# Reshaping a minibinder against Cmr5

The starting design is a 67-residue minibinder that rests its third and fourth helices against a mostly helical face of its target, the CRISPR type III-B/RAMP module-associated protein Cmr5 from an Oscillospiraceae bacterium. Every structure and binding outcome described here is computed rather than measured.

Target sequence: MYSDSDIKIAGSKPSRDIEKRREKTAAPNVPNKEKTENAKALGKRVALEFIRDSKDSSFPDENEDFEMAAQRRLLLSFTATVGFEQFCPDDTLCGIAQKSFIDTVKKEDNGLYKASSDTGAFSFYYLAYRRGSEIDRRIGQTFAMLCSHDGDPVYQELGEALYCWFLSVVKKAATELNLK

Starting design: MDALEKLKEALKNFDPDKVEEYVEVALEFLKEVGLEKYKESVKKAAKLGADQLKMFAFAVLKIAENQ

Computed backbone of the complex, before any changes:
Amino acid sequence: MYSDSDIKIAGSKPSRDIEKRREKTAAPNVPNKEKTENAKALGKRVALEFIRDSKDSSFPDENEDFEMAAQRRLLLSFTATVGFEQFCPDDTLCGIAQKSFIDTVKKEDNGLYKASSDTGAFSFYYLAYRRGSEIDRRIGQTFAMLCSHDGDPVYQELGEALYCWFLSVVKKAATELNLK
Amino acid sequence: MDALEKLKEALKNFDPDKVEEYVEVALEFLKEVGLEKYKESVKKAAKLGADQLKMFAFAVLKIAENQ
Repeated sequence: MYSDSDIKIAGSKPSRDIEKRREKTAAPNVPNKEKTENAKALGKRVALEFIRDSKDSSFPDENEDFEMAAQRRLLLSFTATVGFEQFCPDDTLCGIAQKSFIDTVKKEDNGLYKASSDTGAFSFYYLAYRRGSEIDRRIGQTFAMLCSHDGDPVYQELGEALYCWFLSVVKKAATELNLK
Repeated sequence: MDALEKLKEALKNFDPDKVEEYVEVALEFLKEVGLEKYKESVKKAAKLGADQLKMFAFAVLKIAENQ
């Protein structure tokens, strides 16, 4: 049986040697140039959400918990970083997304860029992250500690919620851009 | 969704003197969107202060909008 551009016919599905077939007609490969542009778009989209959240969650004056607001920004910046690591298909695209994120935040809100760059806080979050299991809970515990409310279950759950939310923002954007 | 819009309006023009009103808005929102696991934390955050309630309510709003 000649034919066709898709010999996939012969037969049936299970496994033909034909199967070759399995080759692999999974999702089409995205060209490297297009993936590079999509990784830049990922970093930019996540940066714009980060900037929007910072403005939406800013407090007027008086009786504001500035430490909690500052720690929110640090946690979201950390979460973007690990989100790019989780949802980009390789280290090169991860680096492109991360650079695009940083460049966008720096360009659009340099004060936020400076406020969200804290090696000490990132080290604590990475210690929690690298434990492997119960990461959400450990991140929340770290957030409470950095807020000077170590062991406070309200701060722990807030940190966990913020991490889970923003990680899902990165995941959703990466999926829409065909990187995940 | 009426509860979503009520919560958005409350957070946009947040008045620290209306904490108990905002707790009720947030609790109804959690029930409507299936995030009741945060119910006790919202109540506790309100007892800590208006800023804590606002920040927690804003986090759950973001979670619901991203689902």

Helix 4 supplies most of the interface. Its Met55 nestles among the target's Ser57, Phe59, Met68, Ala69 and Arg72, while its Phe56, Ala59 and Ile63 cover a largely hydrophobic strip running from target Val154 to Trp165. Helix 3 lies alongside, against target Val154, Glu157 and Ala161. Each variant is made from, and compared with, the best design so far, called the parent sequence.

## Ala59Phe

In the Ala59Phe variant, predicted recognition of the target is far poorer than in the parent sequence. Binder Ala59 sits against target Leu162, and with phenylalanine there the binder has no reliable placement. The helices probably approach too closely to admit a ring where a methyl group fits.

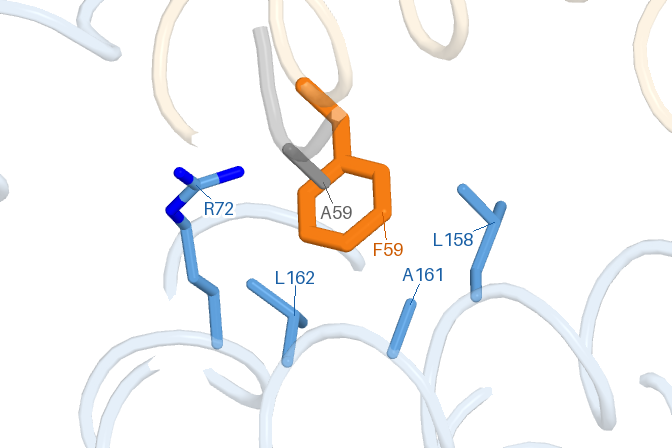
Ala59Phe beside target Arg72, Leu158, Ala161 and Leu162, with the old side chain in gray, the new one in orange and target residues in blue. The close-ups each come from a single predicted structure, whose polar contacts are dashed; the text goes by what most predictions agree on, which may be fewer bonds.

## Ser41Lys

In this model, Ser41Lys appears to leave the binder much worse at binding the target. Binder Ser41 hydrogen bonds to target Glu157. Lysine could in principle form a salt bridge there, but no convincing complex emerges, suggesting that a short hydroxyl side chain suits this spot better than a long, charged one.

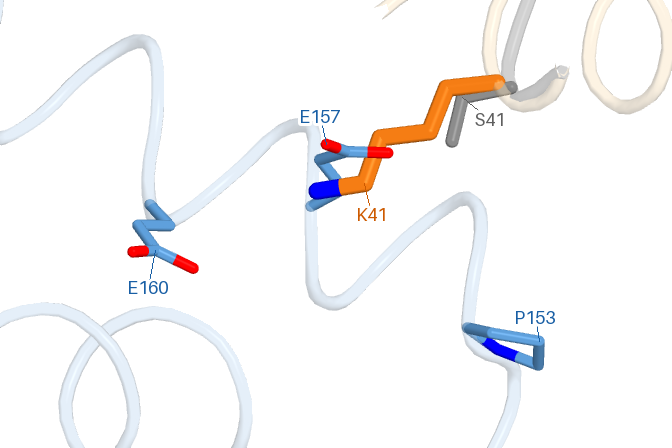
Ser41Lys, laid onto the parent's pose, near target Pro153, Glu157 and Glu160.

## Ser41Glu + Leu48Ser

With Ser41Glu + Leu48Ser, predicted binding goes down sharply. In the parent, Ser41 bonds to target Glu157 and Leu48 leans on target Val154; the variant's position is uncertain. Glutamate may repel Glu157, and serine would give up hydrophobic cover, though the two effects cannot be separated.

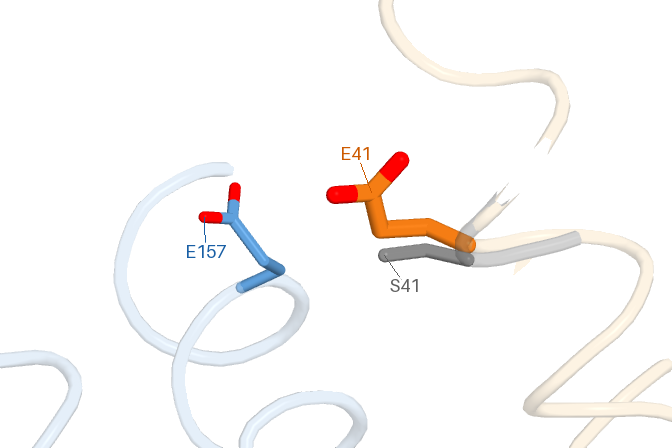
Ser41Glu next to target Glu157.

## Phe58Arg

When Phe58Arg is introduced into the parent sequence, modelled binding is greatly weakened. Binder Phe58 lies against target Asp56 and Ser57, and the arginine variant finds no dependable fit. Although Asp56 offers an opposite charge, target Arg72 is also nearby and may disfavor a long, positive neighbor.

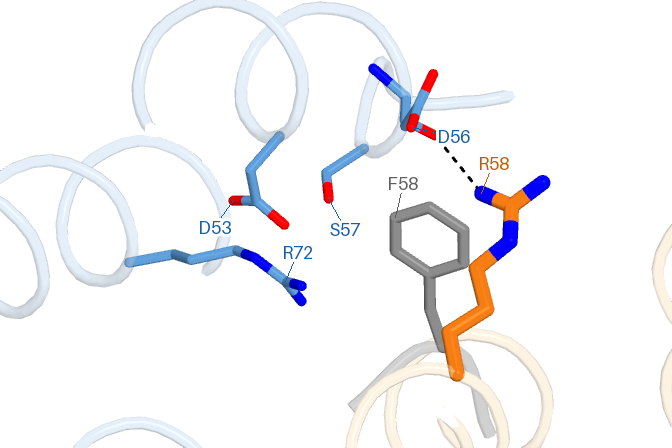
Phe58Arg among target Asp53, Asp56, Ser57 and Arg72.

## Asp51Lys

According to the prediction, Asp51Lys makes the binder far worse at holding the target. Binder Asp51 sits close to the like charge of target Glu64, but also hydrogen bonds to the backbone of target Asp65. Reversing the charge leaves the complex poorly defined, so any relief from repulsion may be outweighed by lysine's length or an unsuitable bonding geometry.

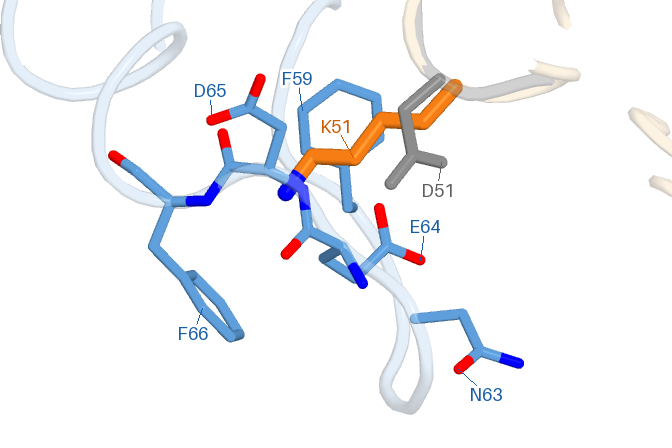
Asp51Lys, laid onto the parent's pose, near target Phe59, Glu64, Asp65 and Phe66.

## Tyr38Thr + Lys54Gln

In the Tyr38Thr + Lys54Gln variant, computed recognition of the target is much poorer than in the parent sequence. Binder Tyr38 covers target Glu157 and Ala161, and binder Lys54 rests on target Phe59. The new contacts cannot be read reliably. Threonine probably lacks tyrosine's reach, but either substitution could be responsible.

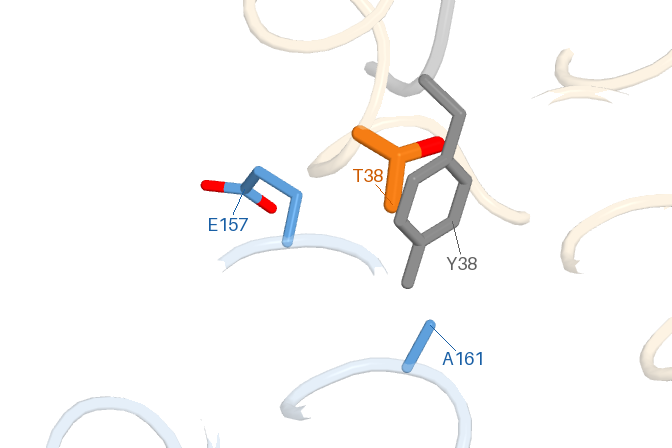
Tyr38Thr beside target Glu157 and Ala161.

## Lys54Gly + Met55Arg

In this model, Lys54Gly + Met55Arg appears to leave the binder far worse at binding. The parent's Lys54 and Met55 both touch target Phe59, with Met55 also reaching Met68 and Arg72, whereas the variant has no clear docking position. Arginine would bring charge into a partly hydrophobic pocket beside another arginine, and glycine may loosen helix 4.

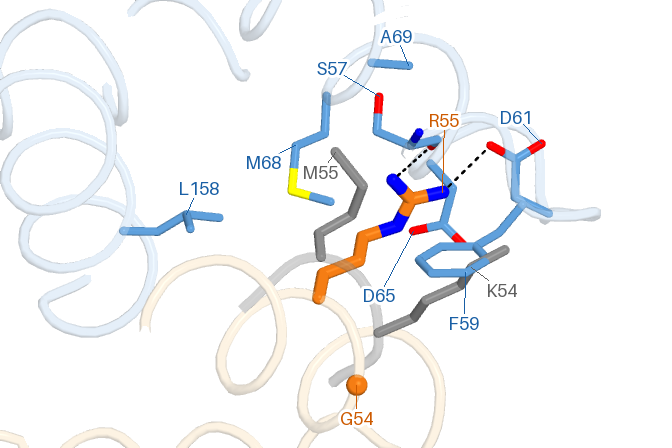
Lys54Gly + Met55Arg near target Ser57, Phe59, Met68 and Ala69.

## Asp51Asn + Gln52Glu

With Asp51Asn + Gln52Glu, predicted binding goes up substantially. Binder Asn51 now touches target Phe66, shedding both the repulsion from Glu64 and the bond to the Asp65 backbone. Binder Glu52 loses glutamine's bond to target Asp65, keeps the one to Tyr155, and settles against Met68 and Tyr155.

Moving the negative charge along by one residue plausibly eases repulsion while improving packing, although neither substitution is tested alone. Both are carried forward in the new parent sequence.

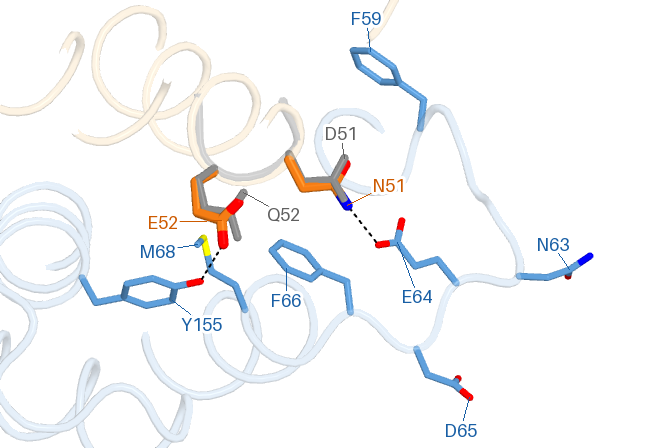
Asp51Asn + Gln52Glu with target Glu64, Asp65, Phe66, Met68 and Tyr155.

## Ala59Leu + Lys62Leu

When Ala59Leu + Lys62Leu is introduced into this parent, predicted binding is severely weakened. Binder Lys62 forms a salt bridge with target Asp56 and touches Asp53 and Trp165. Leucine cannot keep that bridge, and a larger residue at binder position 59 may again crowd target Leu162. With no trustworthy structure for the variant, both explanations remain open.

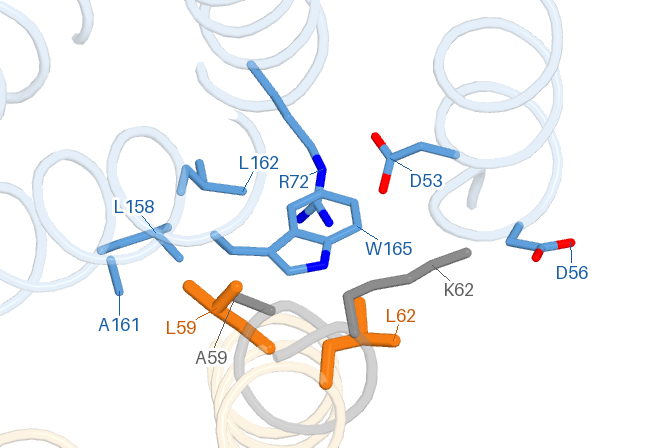
Ala59Leu + Lys62Leu near target Asp53, Asp56, Leu162 and Trp165.

## Lys62Arg

According to the prediction, Lys62Arg makes the binder better at holding the target. Where lysine bridges only to target Asp56, arginine pairs with Asp53 as well and preserves the contacts with Trp165. Its broad guanidinium group seems to gain enough from these acids to offset the nearby charge of target Arg52.

Elsewhere, binder Glu65 gains a salt bridge to that same Arg52, and binder Lys54 a hydrogen bond to the backbone of target Ser58. Arg62 joins the parent sequence.

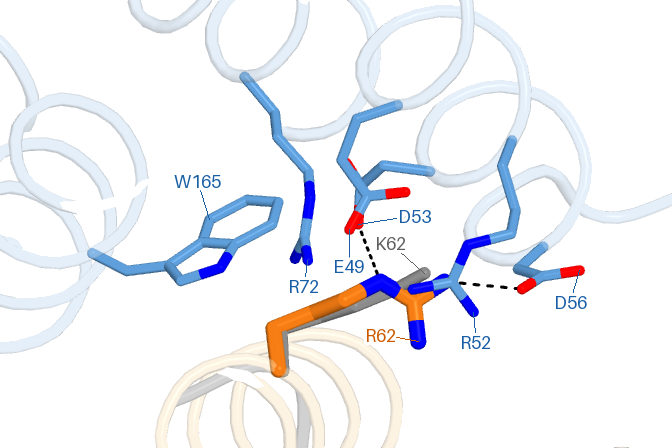
Lys62Arg among target Arg52, Asp53, Asp56 and Trp165.

## Lys44Tyr

In the Lys44Tyr variant, predicted recognition is far poorer than in the parent sequence. Both the old and the new side chain rest against target Val154, so the contacts do not explain the loss.

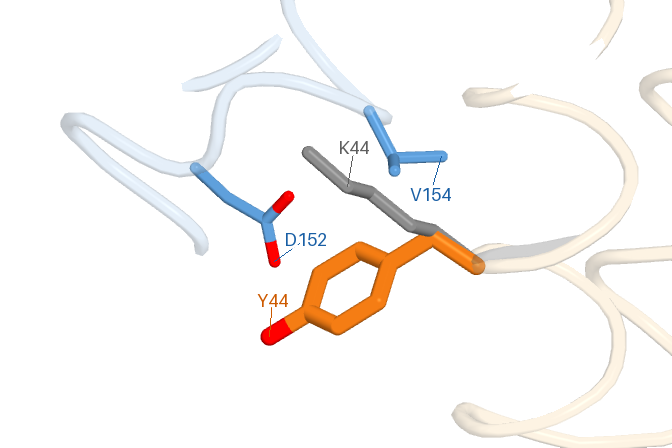
Lys44Tyr beside target Asp152 and Val154.

## Phe56Tyr

In this model, Phe56Tyr appears to leave the binder worse at binding the target. The ring still meets target Val154 and Leu158, but packing against Glu157 gives way to a hydrogen bond. That bond may not repay the cost of drawing a hydroxyl group out of water.

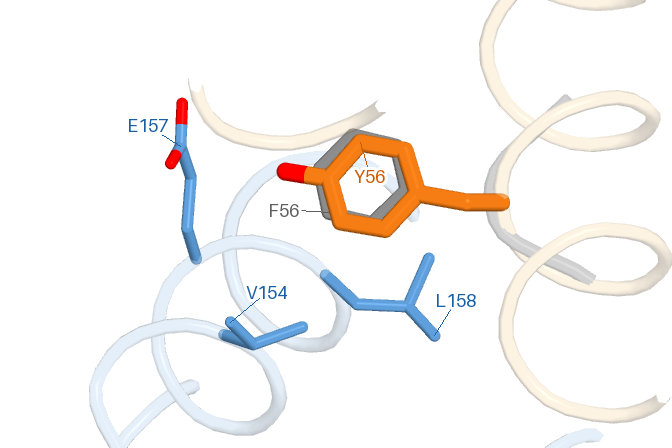
Phe56Tyr with target Val154, Glu157 and Leu158.

## Lys54Asn + Ile63Arg

With Lys54Asn + Ile63Arg, computed binding drops steeply. In the parent, Lys54 engages target Ser58 and Phe59, and Ile63 lies on target Trp165; the variant cannot be placed with confidence. Asparagine may be too short to stand in for lysine, and arginine too long and polar for isoleucine's spot.

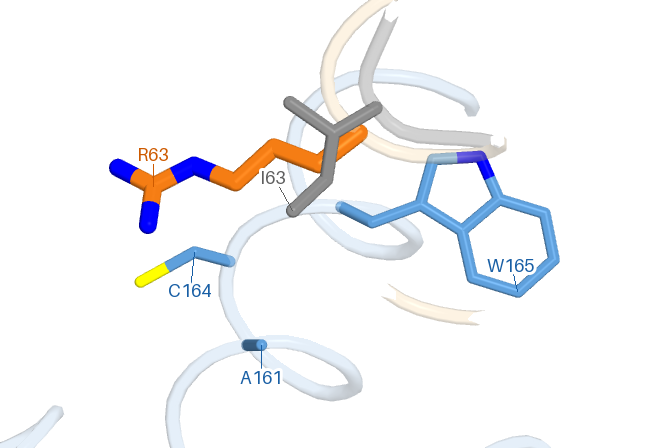
Ile63Arg near target Ala161, Cys164 and Trp165.

## Ala46Gly + Phe58Ser

When Ala46Gly + Phe58Ser is introduced into the parent sequence, predicted binding is improved. Binder position 58 trades its packing against target Asp56 and Ser57 for a hydrogen bond to target Arg72, while position 46 makes no lasting target contact before or after. A small polar partner may suit Arg72 better than phenylalanine or arginine does, though an indirect effect of the glycine is possible.

The gain comes even though binder Arg62 now lies near the like charge of target Arg72, and binder Leu48 loses touch with target Tyr155. Both substitutions enter the parent sequence.

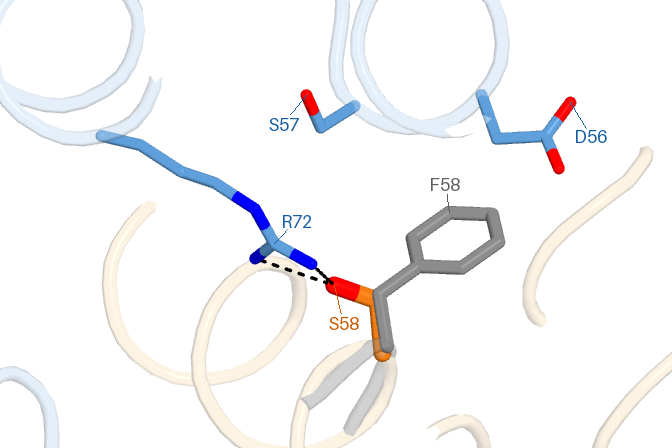
Phe58Ser beside target Asp56, Ser57 and Arg72.

## Lys44Ala + Asn51His

According to the prediction, Lys44Ala + Asn51His makes the binder about as good at holding the target as its parent. Binder Ala44 only grazes target Val154, where lysine packed. Binder His51 keeps the contact that asparagine now makes with target Phe59, adds Phe66 and hydrogen bonds to target Glu62. A loss and a gain may cancel, or both may matter little. The parent sequence is unchanged.

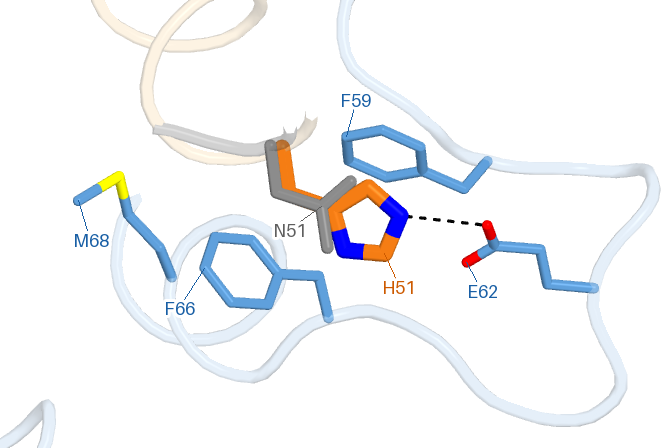
Asn51His among target Phe59, Glu62, Phe66 and Met68.

## Phe56His + Asn66Glu

In the Phe56His + Asn66Glu variant, modelled recognition is far poorer than in the parent sequence. Binder His56 still touches target Val154 and Leu158 and bonds to the Val154 backbone, but no longer packs against Glu157, which binder Ser41 now does. Binder Glu66 stays on target Trp165 and Val169 but loses the hydrogen bond to Ser168. The more polar ring, the lost bond or both could account for the decline.

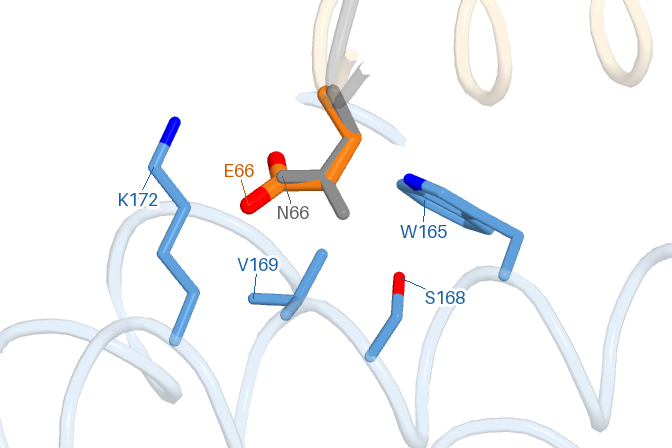
Asn66Glu near target Trp165, Ser168, Val169 and Lys172.

## What Cmr5 wants from a binder

The best design carries Ala46Gly + Asp51Asn + Gln52Glu + Phe58Ser + Lys62Arg. It is predicted to bind far better than the starting design, with a confidently modelled interface.

Final design: MDALEKLKEALKNFDPDKVEEYVEVALEFLKEVGLEKYKESVKKAGKLGANELKMFASAVLRIAENQ

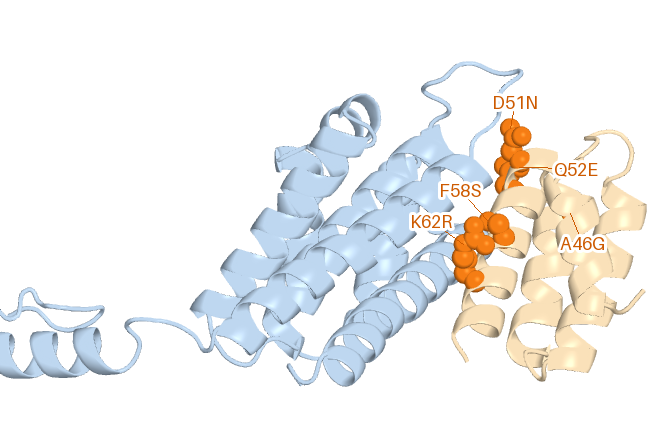
The whole final complex, with the target in pale blue, the binder in pale orange and the side chains that differ from the start as orange spheres.

The predictions favor a hydrophobic center on binder helix 4: Met55 between target Phe59, Met68 and Arg72, Phe56 on target Val154 and Leu158, a small Ala59 against target Leu162, and Ile63 on target Trp165. On helix 3, they favor keeping Tyr38 and Leu48 for packing and the short Ser41 for its bond to target Glu157. The evidence is most direct for binder positions 41, 56 and 59, each of which was changed alone.

Around that center, they favor closely matched polar groups. Binder Arg62 spans target Asp53 and Asp56, Ser58 bonds to target Arg72, and an uncharged residue at position 51 accompanies Glu52 on target Tyr155. Binder Lys54, Glu65 and Asn66 complete the rim, meeting target Ser58, Arg52 and Ser168 respectively.

The substitutions to avoid, by these predictions, are bulk at binder position 59, polar rings at 56, long charged side chains at 41 and tyrosine at 44. Positive charge needs particular care: lysine at 41 or 51 and arginine at 58 all fare badly despite a nearby target acid, which suggests that an opposite charge helps only where the side chain also fits.